Changes to an antibody Fv against a gamma-butyrobetaine hydroxylase-like domain

The target was a gamma-butyrobetaine hydroxylase-like N-terminal domain-containing protein from Fibrobacterota. Its site spanned strands and loops, mixing basic and acidic side chains with a hydrophobic patch.

Target sequence: MLQPKKFFRTPDGKLGVEWNDGTRGACSIRDLRCACPCALCVDEHTGVKTLDDSTVSNDIKLVKVQSVGRYAATLSFSDGHSSGIYPYDKLKDLTDLG

Starting Fv: VH: QVQLQESGPGLVKPSETLSLTCTVSGFSVSSNDLHWVRQAPGKGLEWLGVIYQKGFPNYNTPFTSRLTISVDTSKNQFSLKLSSVTAADTAVYYCAREEDDLIAHWGQGTLVTVSS VL: EIVLTQSPDFQSVTPKEKVTITCRASQSVEEDLHWYQQKPDQSPKLLIKHVSTLESGIPSRFSGSGSGTDFTLTINSLEAEDAATYYCQQNDFQAATFGQGTKLEIK

Modelled complex:
């Protein structure tokens, strides 16, 4: 249902998204990285965040955005981390705050 | 002041590995995103790749099988290795430092000729 | 991958004239479009960032405009030292891309 029409880079370096309902949002790359939902960053069984945000550089970059099916995208970062699959409703929530 | 200087052999034989070093001053290689760009004689600029400050590289697609970018923090240097070169790899090679997500500080460039 | 196509490839220009160089992206890059200047036998120099913002120390005779896929670099009242090759450049999340260049020569 909710799907991105495009991803783009904002002038201040954020990930911008235009959604299929015509709305736009943006999120800093650091906030995206700190919100990674993968098993290395969030304990799969308890749901407790295991990533220590202080280990994520303020200069972290987004290297790649790749769709996974019709409902999520993988994000690859400049620290080599690429294991997170971000459902589009999570991306919507993250980019609405930014 | 920020400075970058390329060094390495000016002549490389076909099929061998082209190897260049960029020596930097005024900043640390471990705190910066660092690029290699080349320019064939009479041609335009071609981005080769970047190495991010955490040591993770990202290469331009045509070069992924032949290109290695690495960092030596103890010498404050970063390097380029391009394997299996041909005459098409003859170019001026630039190392560069990123600032504000843009390639802003460039070395002087060094010409590498691939020839028998 | 995004291809940037500049026009013209070459232009012979007269000092004090207005010069316009175009860059077209194969798909929208929003405002992620930058311009570099390369004088003969020199390294490239960042000129304009994010379509229209002049880099520090760049003369005000340079300006940029456009959005999406169509962009323009303008030099108002050309100076002799502006003889150079100009490149547009964009950064998508996967790679940097340069246009093929536009060479300006003074008549």
């Amino acid at each position: 249902m909710l799907q991105p029409k495009k991803f783009f880079r904002t002038p201040d370096g954020k990930l911008g998204v235009e959604w299929n309902d015509g709305t736009r949002g943006a999120c800093s790359i650091r906030d995206l990285r700190c919100a990674c939902p993968c098993a290395l960053c969030v304990d799969e069984h308890t749901g407790v965040k295991t990533l220590d945000d202080s280990t994520v550089s303020n200069d972290i970059k987004l290297v790649k955005v790749q769709s996974v099916g019709r409902y999520a995208a993988t994000l690859s970062f400049s620290d080599g981390h690429s294991s997170g699959i971000y459902p589009y409703d999570k991306l919507k929530d993250l980019t609405d705050l930014g | 002041q920020v400075q970058l200087q390329e060094s390495g052999p000016g002549l490389v034989k076909p099929s061998e590995t082209l190897s260049l070093t960029c020596t930097v001053s005024g900043f640390s290689v471990s705190s910066n995103d660092l690029h290699w760009v080349r320019q064939a004689p009479g041609k335009g600029l071609e981005w080769l790749g970047v190495i991010y400050q955490k040591g993770f590289p990202n290469y331009n697609t045509p070069f992924t099988s032949r290109l290695t970018i690495s960092v030596d923090t103890s010498k404050n240097q970063f390097s380029l290795k391009l394997s299996s070169v041909t005459a098409a790899d003859t170019a001026v090679y630039y190392c560069a430092r990123e600032e504000d997500d843009l390639i802003a500080h460039w070395g002087q460039g060094t010409l590498v000729t691939v020839s028998s | 991958e995004i291809v940037l196509t500049q026009s013209p490839d070459f232009q012979s220009v007269t000092p004090k004239e207005k010069v316009t160089i175009t860059c077209r992206a194969s798909q929208s890059v929003e405002e992620d479009l930058h311009w570099y200047q390369q004088k003969p036998d020199q390294s490239p120099k960042l000129l304009i960032k994010h379509v229209s913002t002049l880099e520090s120390g760049i003369p005000s005779r340079f300006s940029g405009s456009g959005s999406g896929t169509d962009f323009t670099l303008t030099i108002n009242s050309l100076e002799a030292e502006d003889a150079a090759t100009y490149y547009c450049q964009q950064n998508d999340f996967q790679a940097a891309t340069f246009g093929q260049g536009t060479k300006l020569e003074i008549k």

Binding was never measured, and all structures and outcomes here came from computational prediction. Binder residues are marked HC (heavy chain) or LC (light chain), and unmarked residues belong to the target. Numbering runs sequentially along each chain.

At the start, HC Asp33, HC Glu98 and HC Asp101 formed salt bridges with target Lys61, and LC Glu30 paired with Lys6 and Arg24. LC Phe93 lay against Phe8, Arg9, Leu15 and Leu62, while CDR-H2 covered Val63, Ser78 and Gly80.

Step 1. HC Tyr52→His/HC Phe56→Ile gave a large predicted loss against the starting design. The two CDR-H2 rings had rested on the target, the tyrosine on Val63 and Ser78 and the phenylalanine on Gly80. The variant could not be placed reliably. Shrinking both side chains may have removed too much packing, but their effects were not separated.

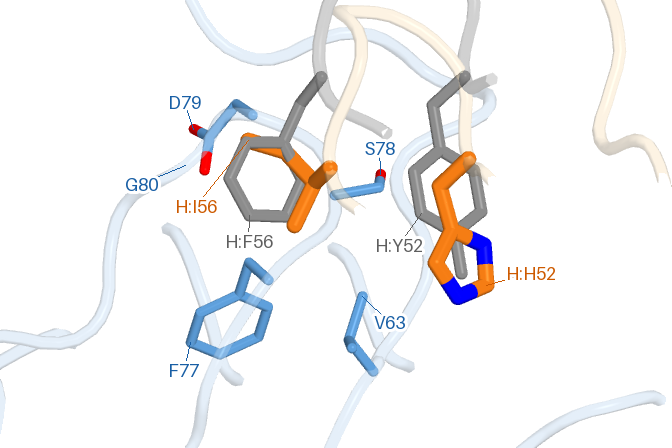
HC Tyr52→His/HC Phe56→Ile near target Val63, Ser78 and Gly80, with old side chains gray, new ones orange and target residues blue. Throughout, dashed lines are the polar contacts of just the one model drawn; the text goes by what most predictions agree on, which may be fewer bonds.

Step 2. With HC Asp33→Tyr/HC Tyr52→His/LC Glu30→Gln, the modelled interaction got much weaker. No dependable complex emerged. Two changes removed acids that had paired with target Lys61, Lys6 and Arg24, so lost charge pairing was a plausible cause, though the histidine could also have contributed.

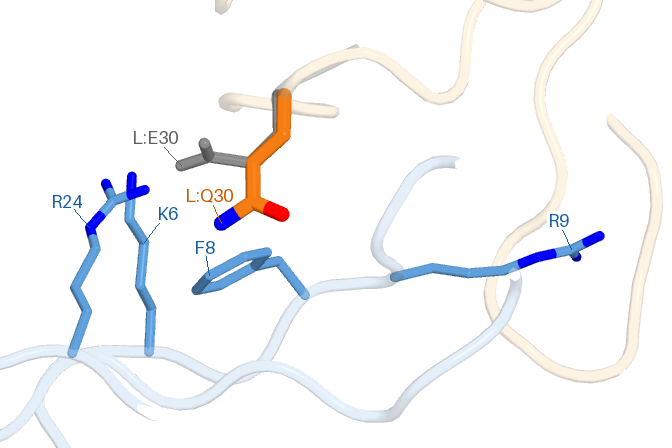
LC Glu30→Gln, laid onto the earlier pose beside target Lys6, Phe8 and Arg24.

Step 3. HC Glu98→Tyr/LC Ser28→Ile was expected to hurt badly. HC Glu98 had formed a salt bridge with target Lys61, whereas LC Ser28 only grazed Lys6. That made the missing acid the likelier cause, but the variant's placement was too uncertain to check. The starting design stayed.

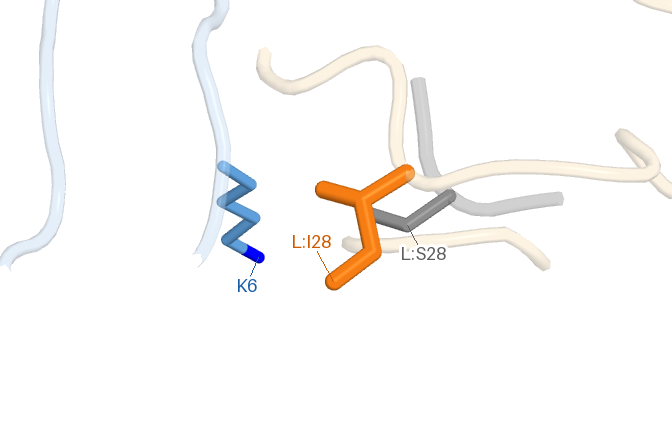
LC Ser28→Ile, overlaid on the earlier pose next to target Lys6.

Step 4. HC Asp101→Tyr produced a predicted gain and became the best design so far. The CDR-H3 aspartate had formed salt bridges with target Arg9 and Lys61. The tyrosine instead packed against Asp12, Gly13 and Lys61, and its backbone hydrogen-bonded to Arg9, which also gained a salt bridge with LC Asp32. The ring probably added useful surface while other acids satisfied both positive charges.

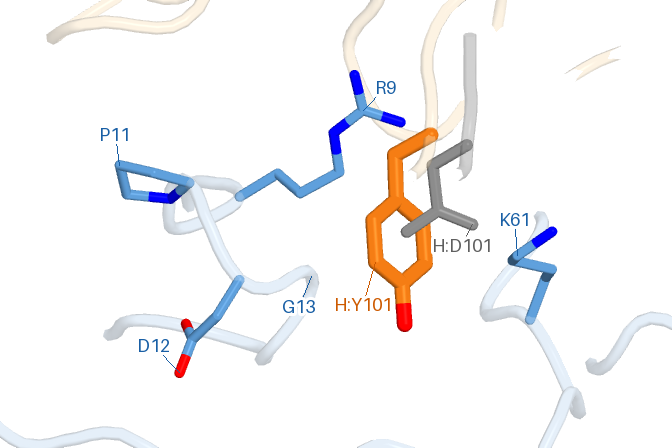
HC Asp101→Tyr among target Arg9, Asp12, Gly13 and Lys61.

Step 5. LC Gln94→Glu/LC Ala95→Thr strengthened the modelled interaction, and both changes were carried forward. The CDR-L3 glutamine had leaned on target Lys64; the glutamate formed a salt bridge with Arg9 and touched Lys61 and Val63. Next door, LC Phe93 added packing with Phe7 and Val65 and a backbone hydrogen bond to Arg9. LC position 95 had no lasting contact before or after, which pointed to the new charge pair without isolating it.

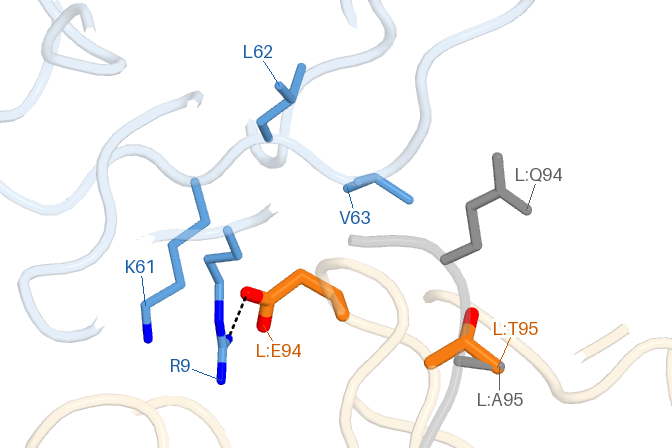
LC Gln94→Glu/LC Ala95→Thr near target Arg9, Lys61 and Val63, with the old binder laid onto the new pose.

Step 6. LC Asp92→Leu brought a large predicted loss. The aspartate had only brushed target Val63, and the leucine found no steady partner. Elsewhere, HC Tyr101 lost its hydrogen bond to Arg9 and its packing with Asp12, while the LC Asn91 backbone picked up Arg9. Direct contacts did not explain the loss; the aspartate may have helped organize the surrounding loops.

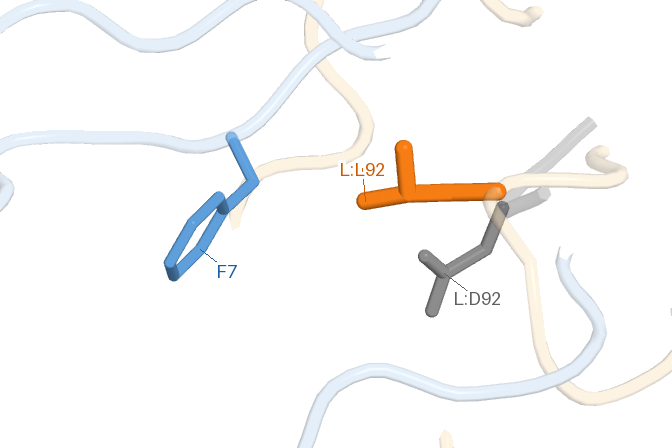
LC Asp92→Leu, shown with target Phe7.

Step 7. HC Asn58→Phe/HC Tyr101→Val/LC Phe93→Glu was expected to hurt severely. No trustworthy pose was found. The three old side chains had met, respectively, target Val63, the Asp12 loop and the patch around Phe7, Leu15, Leu62 and Val65. Burying a carboxylate in that nonpolar patch would probably be costly, although the HC changes could have shared the blame.

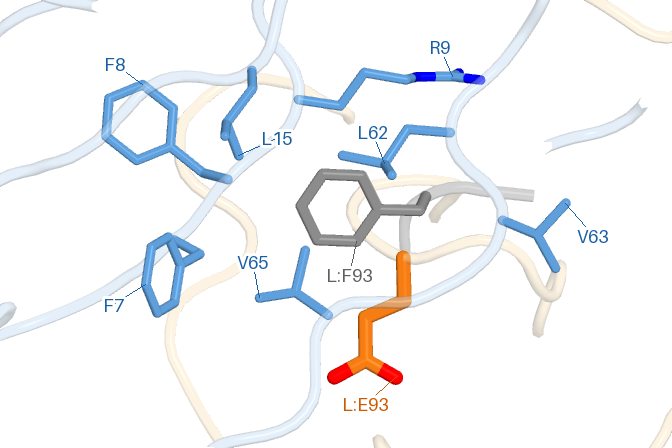
LC Phe93→Glu, placed on the earlier pose among target Phe7, Leu15, Leu62 and Val65.

Step 8. After LC Phe93→Leu, the modelled interaction got weaker. Leucine still reached target Phe7, Arg9 and Leu15, but no longer Phe8, Leu62 or Val65. The backbone hydrogen bonds to Arg9 from this position and HC Tyr101 disappeared, though LC Asp92 gained one. The patch appeared to need the ring's breadth as well as its hydrophobicity.

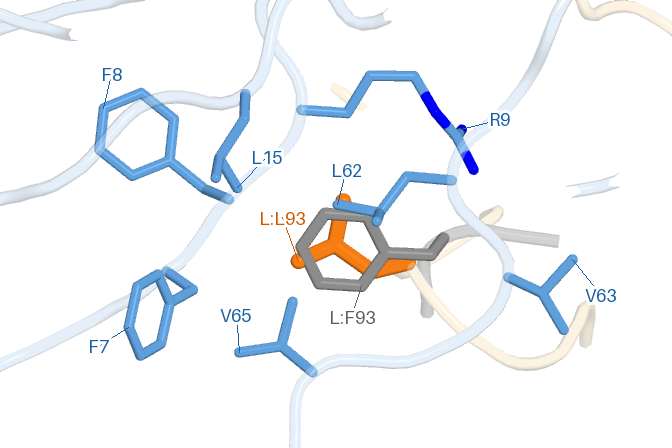
LC Phe93→Leu against target Phe7, Phe8, Arg9, Leu15, Leu62 and Val65.

Step 9. HC Phe56→Val left the prediction essentially unchanged and was not kept. Valine touched target Ser78, Asp79 and Gly80 just as phenylalanine had, suggesting that this loop did not require an aromatic partner.

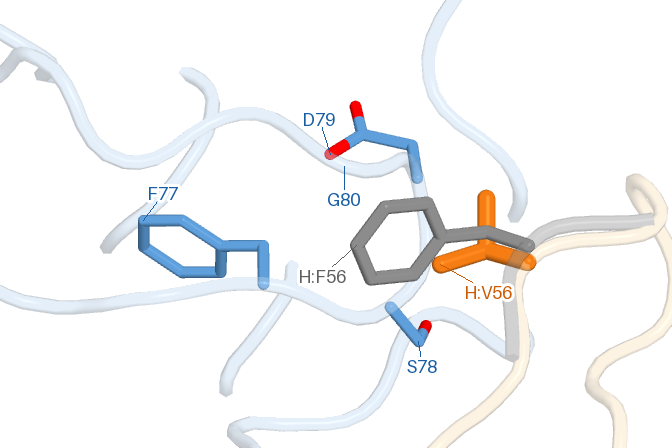
HC Phe56→Val beside target Ser78, Asp79 and Gly80.

Step 10. HC Tyr101→Asn/HC Ala104→Gln/LC Asp92→Leu led to a steep predicted loss. The asparagine hydrogen-bonded to target Lys61 but gave up the tyrosine's contacts with Arg9, Asp12 and Gly13, and LC His50 left Pro11. HC position 104 still had no steady contact. The leucine now touched Arg9 and LC Glu94 gained a salt bridge with Lys61, evidently without compensating. Given step 6, the leucine alone might have accounted for the result.

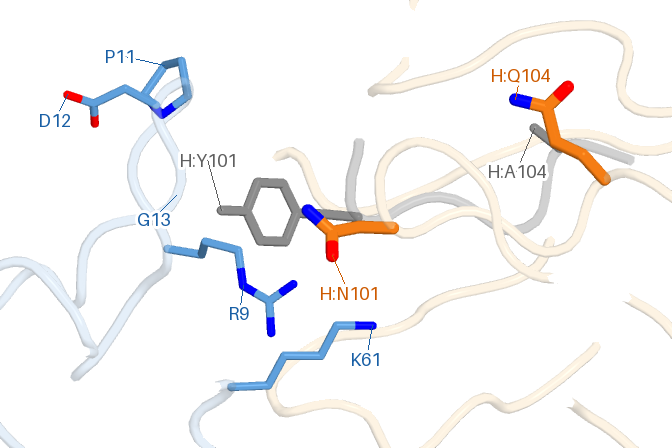
HC Tyr101→Asn/HC Ala104→Gln with target Arg9, Pro11, Asp12 and Lys61.

Step 11. HC Phe56→Tyr/HC Tyr101→Asp/LC Asp92→Glu made the modelled interaction far weaker. HC Tyr56 kept the same loop contacts. HC Asp101 recovered its salt bridge with target Lys61 at the expense of the ring's packing, and LC Glu92 merely skimmed Phe7, Phe8 and Arg9. Reversing step 4 probably contributed, so the cost of lengthening the LC acid remained unknown.

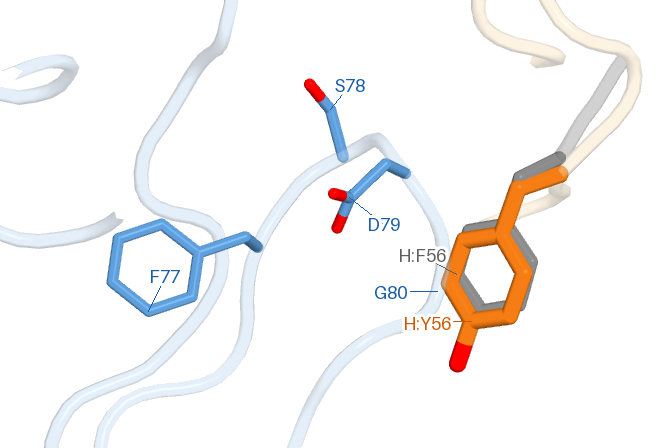
HC Phe56→Tyr alongside target Phe77, Ser78, Asp79 and Gly80.

Step 12. HC Phe56→Val/HC Tyr101→Asn/LC Asp32→Asn was expected neither to help nor to hurt, and the best design so far stood. HC Val56 touched target Ser78 and Asp79, and HC Asn101 hydrogen-bonded to Lys61. LC Asn32 replaced the Arg9 salt bridge with packing and a hydrogen bond to that residue's backbone, while the LC Asn91 backbone also bonded to Arg9. These contacts may have offset the missing tyrosine, which was dispensable in this combination.

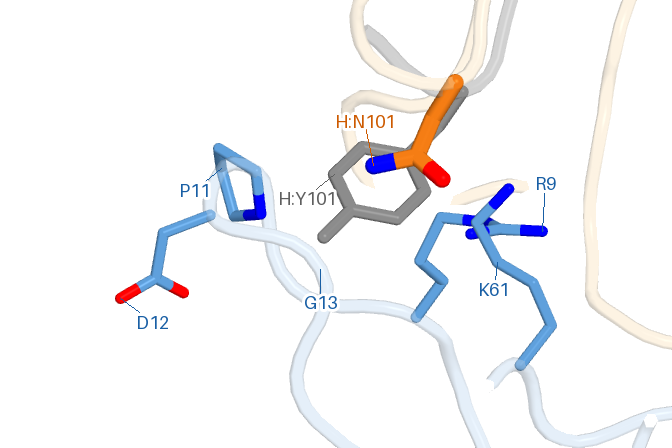
HC Tyr101→Asn near target Arg9, Asp12, Gly13 and Lys61.

Step 13. For LC Glu30→Arg/LC Asp92→Ser, the predicted loss was large. The variant had no reliable placement. An arginine facing target Lys6 and Arg24 would likely turn attraction into repulsion, but the serine also replaced an aspartate already seen to be sensitive, so either could have been responsible.

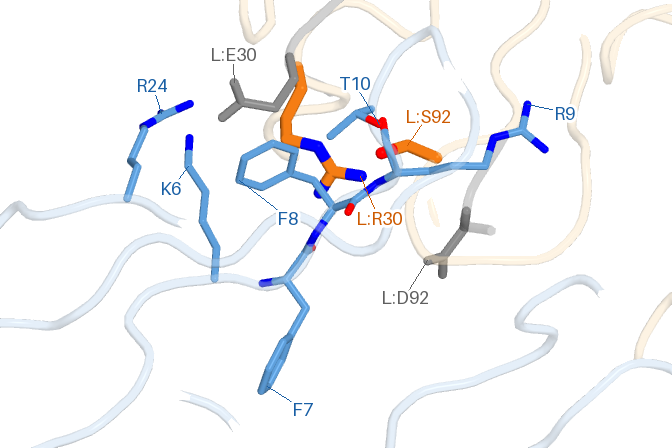
LC Glu30→Arg/LC Asp92→Ser, superimposed on the earlier pose near target Lys6, Phe7, Phe8 and Arg24.

Step 14. HC Asp33→Tyr/HC Tyr101→Asp/LC Glu94→Tyr sharply weakened the modelled interaction. The new contacts were too uncertain to read. The changes removed acids paired with target Lys61 and Arg9, along with the ring against Asp12 and Gly13. The restored aspartate apparently could not make up for this.

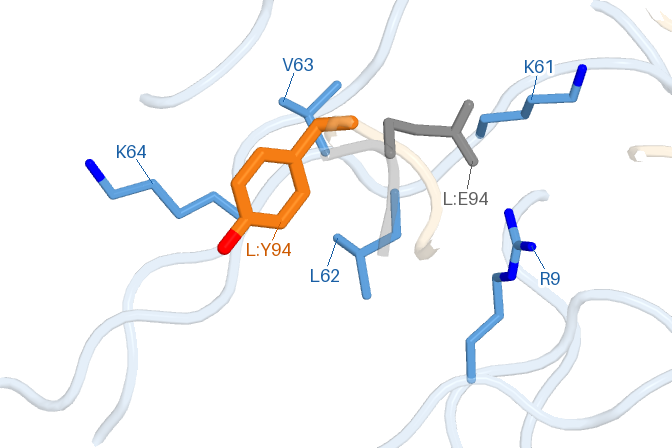
LC Glu94→Tyr, set on the earlier pose beside target Arg9, Lys61 and Val63.

Step 15. HC Tyr52→His/HC Lys54→Ser/HC Asn58→His was expected to help, and all three changes were kept. HC Ser54 hydrogen-bonded to the backbone of target Ser78, where the lysine had made no lasting contact. HC His52 kept Ser78 but released Val63, which HC His58 touched as the asparagine had. LC Phe93 also reached Val63, while HC Phe56 lost Ser78. The new hydrogen bond was a plausible, unisolated contributor. HC His52 had featured in two large predicted losses, so its effect seemed to depend on the accompanying changes, or those changes had caused the losses.

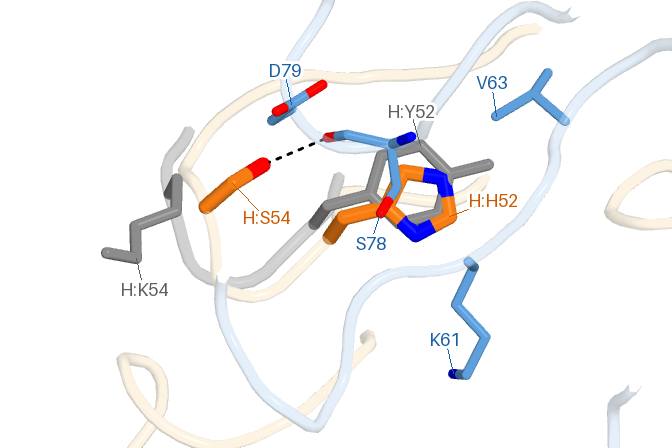
HC Tyr52→His/HC Lys54→Ser near target Val63, Ser78 and Asp79.

The design from step 15 was the best overall, with a confidently modelled interface and a large predicted gain over the start. It carried HC Tyr52→His/HC Lys54→Ser/HC Asn58→His/HC Asp101→Tyr and LC Gln94→Glu/LC Ala95→Thr.

Final Fv: VH: QVQLQESGPGLVKPSETLSLTCTVSGFSVSSNDLHWVRQAPGKGLEWLGVIHQSGFPHYNTPFTSRLTISVDTSKNQFSLKLSSVTAADTAVYYCAREEDYLIAHWGQGTLVTVSS VL: EIVLTQSPDFQSVTPKEKVTITCRASQSVEEDLHWYQQKPDQSPKLLIKHVSTLESGIPSRFSGSGSGTDFTLTINSLEAEDAATYYCQQNDFETATFGQGTKLEIK

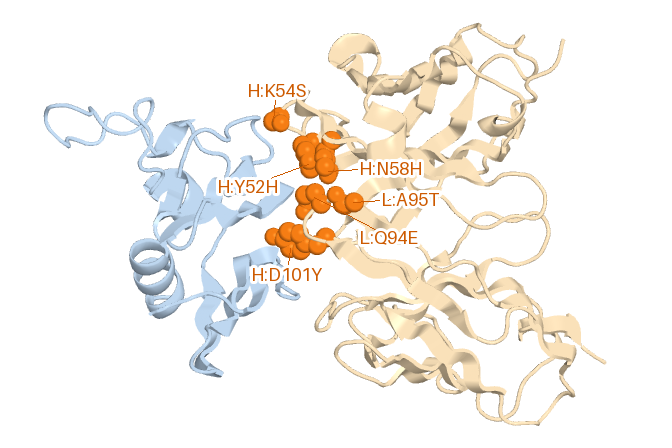
The whole final complex, with the target pale blue, the binder pale orange and side chains that differ from the start as orange spheres.

The predictions favored acids facing the target's basic residues: HC Asp33 and HC Glu98 at Lys61, LC Asp32 and LC Glu94 at Arg9, and LC Glu30 at Lys6 and Arg24. None of these was changed alone, and asparagine served at LC 32 in one combination. The hydrophobic patch preferred phenylalanine to leucine at LC 93. At HC 101, tyrosine against the Asp12 loop outdid aspartate, while asparagine kept level only alongside other changes.

In CDR-H2, the predictions favored a small hydrogen-bonding residue at HC 54 together with histidines at HC 52 and HC 58, and accepted phenylalanine or valine at HC 56. They argued against shrinking or charging LC Phe93, against combinations that replaced the acids at HC 33, HC 98, LC 30 or LC 94, and against disturbing LC Asp92, which mattered despite scarcely meeting the target.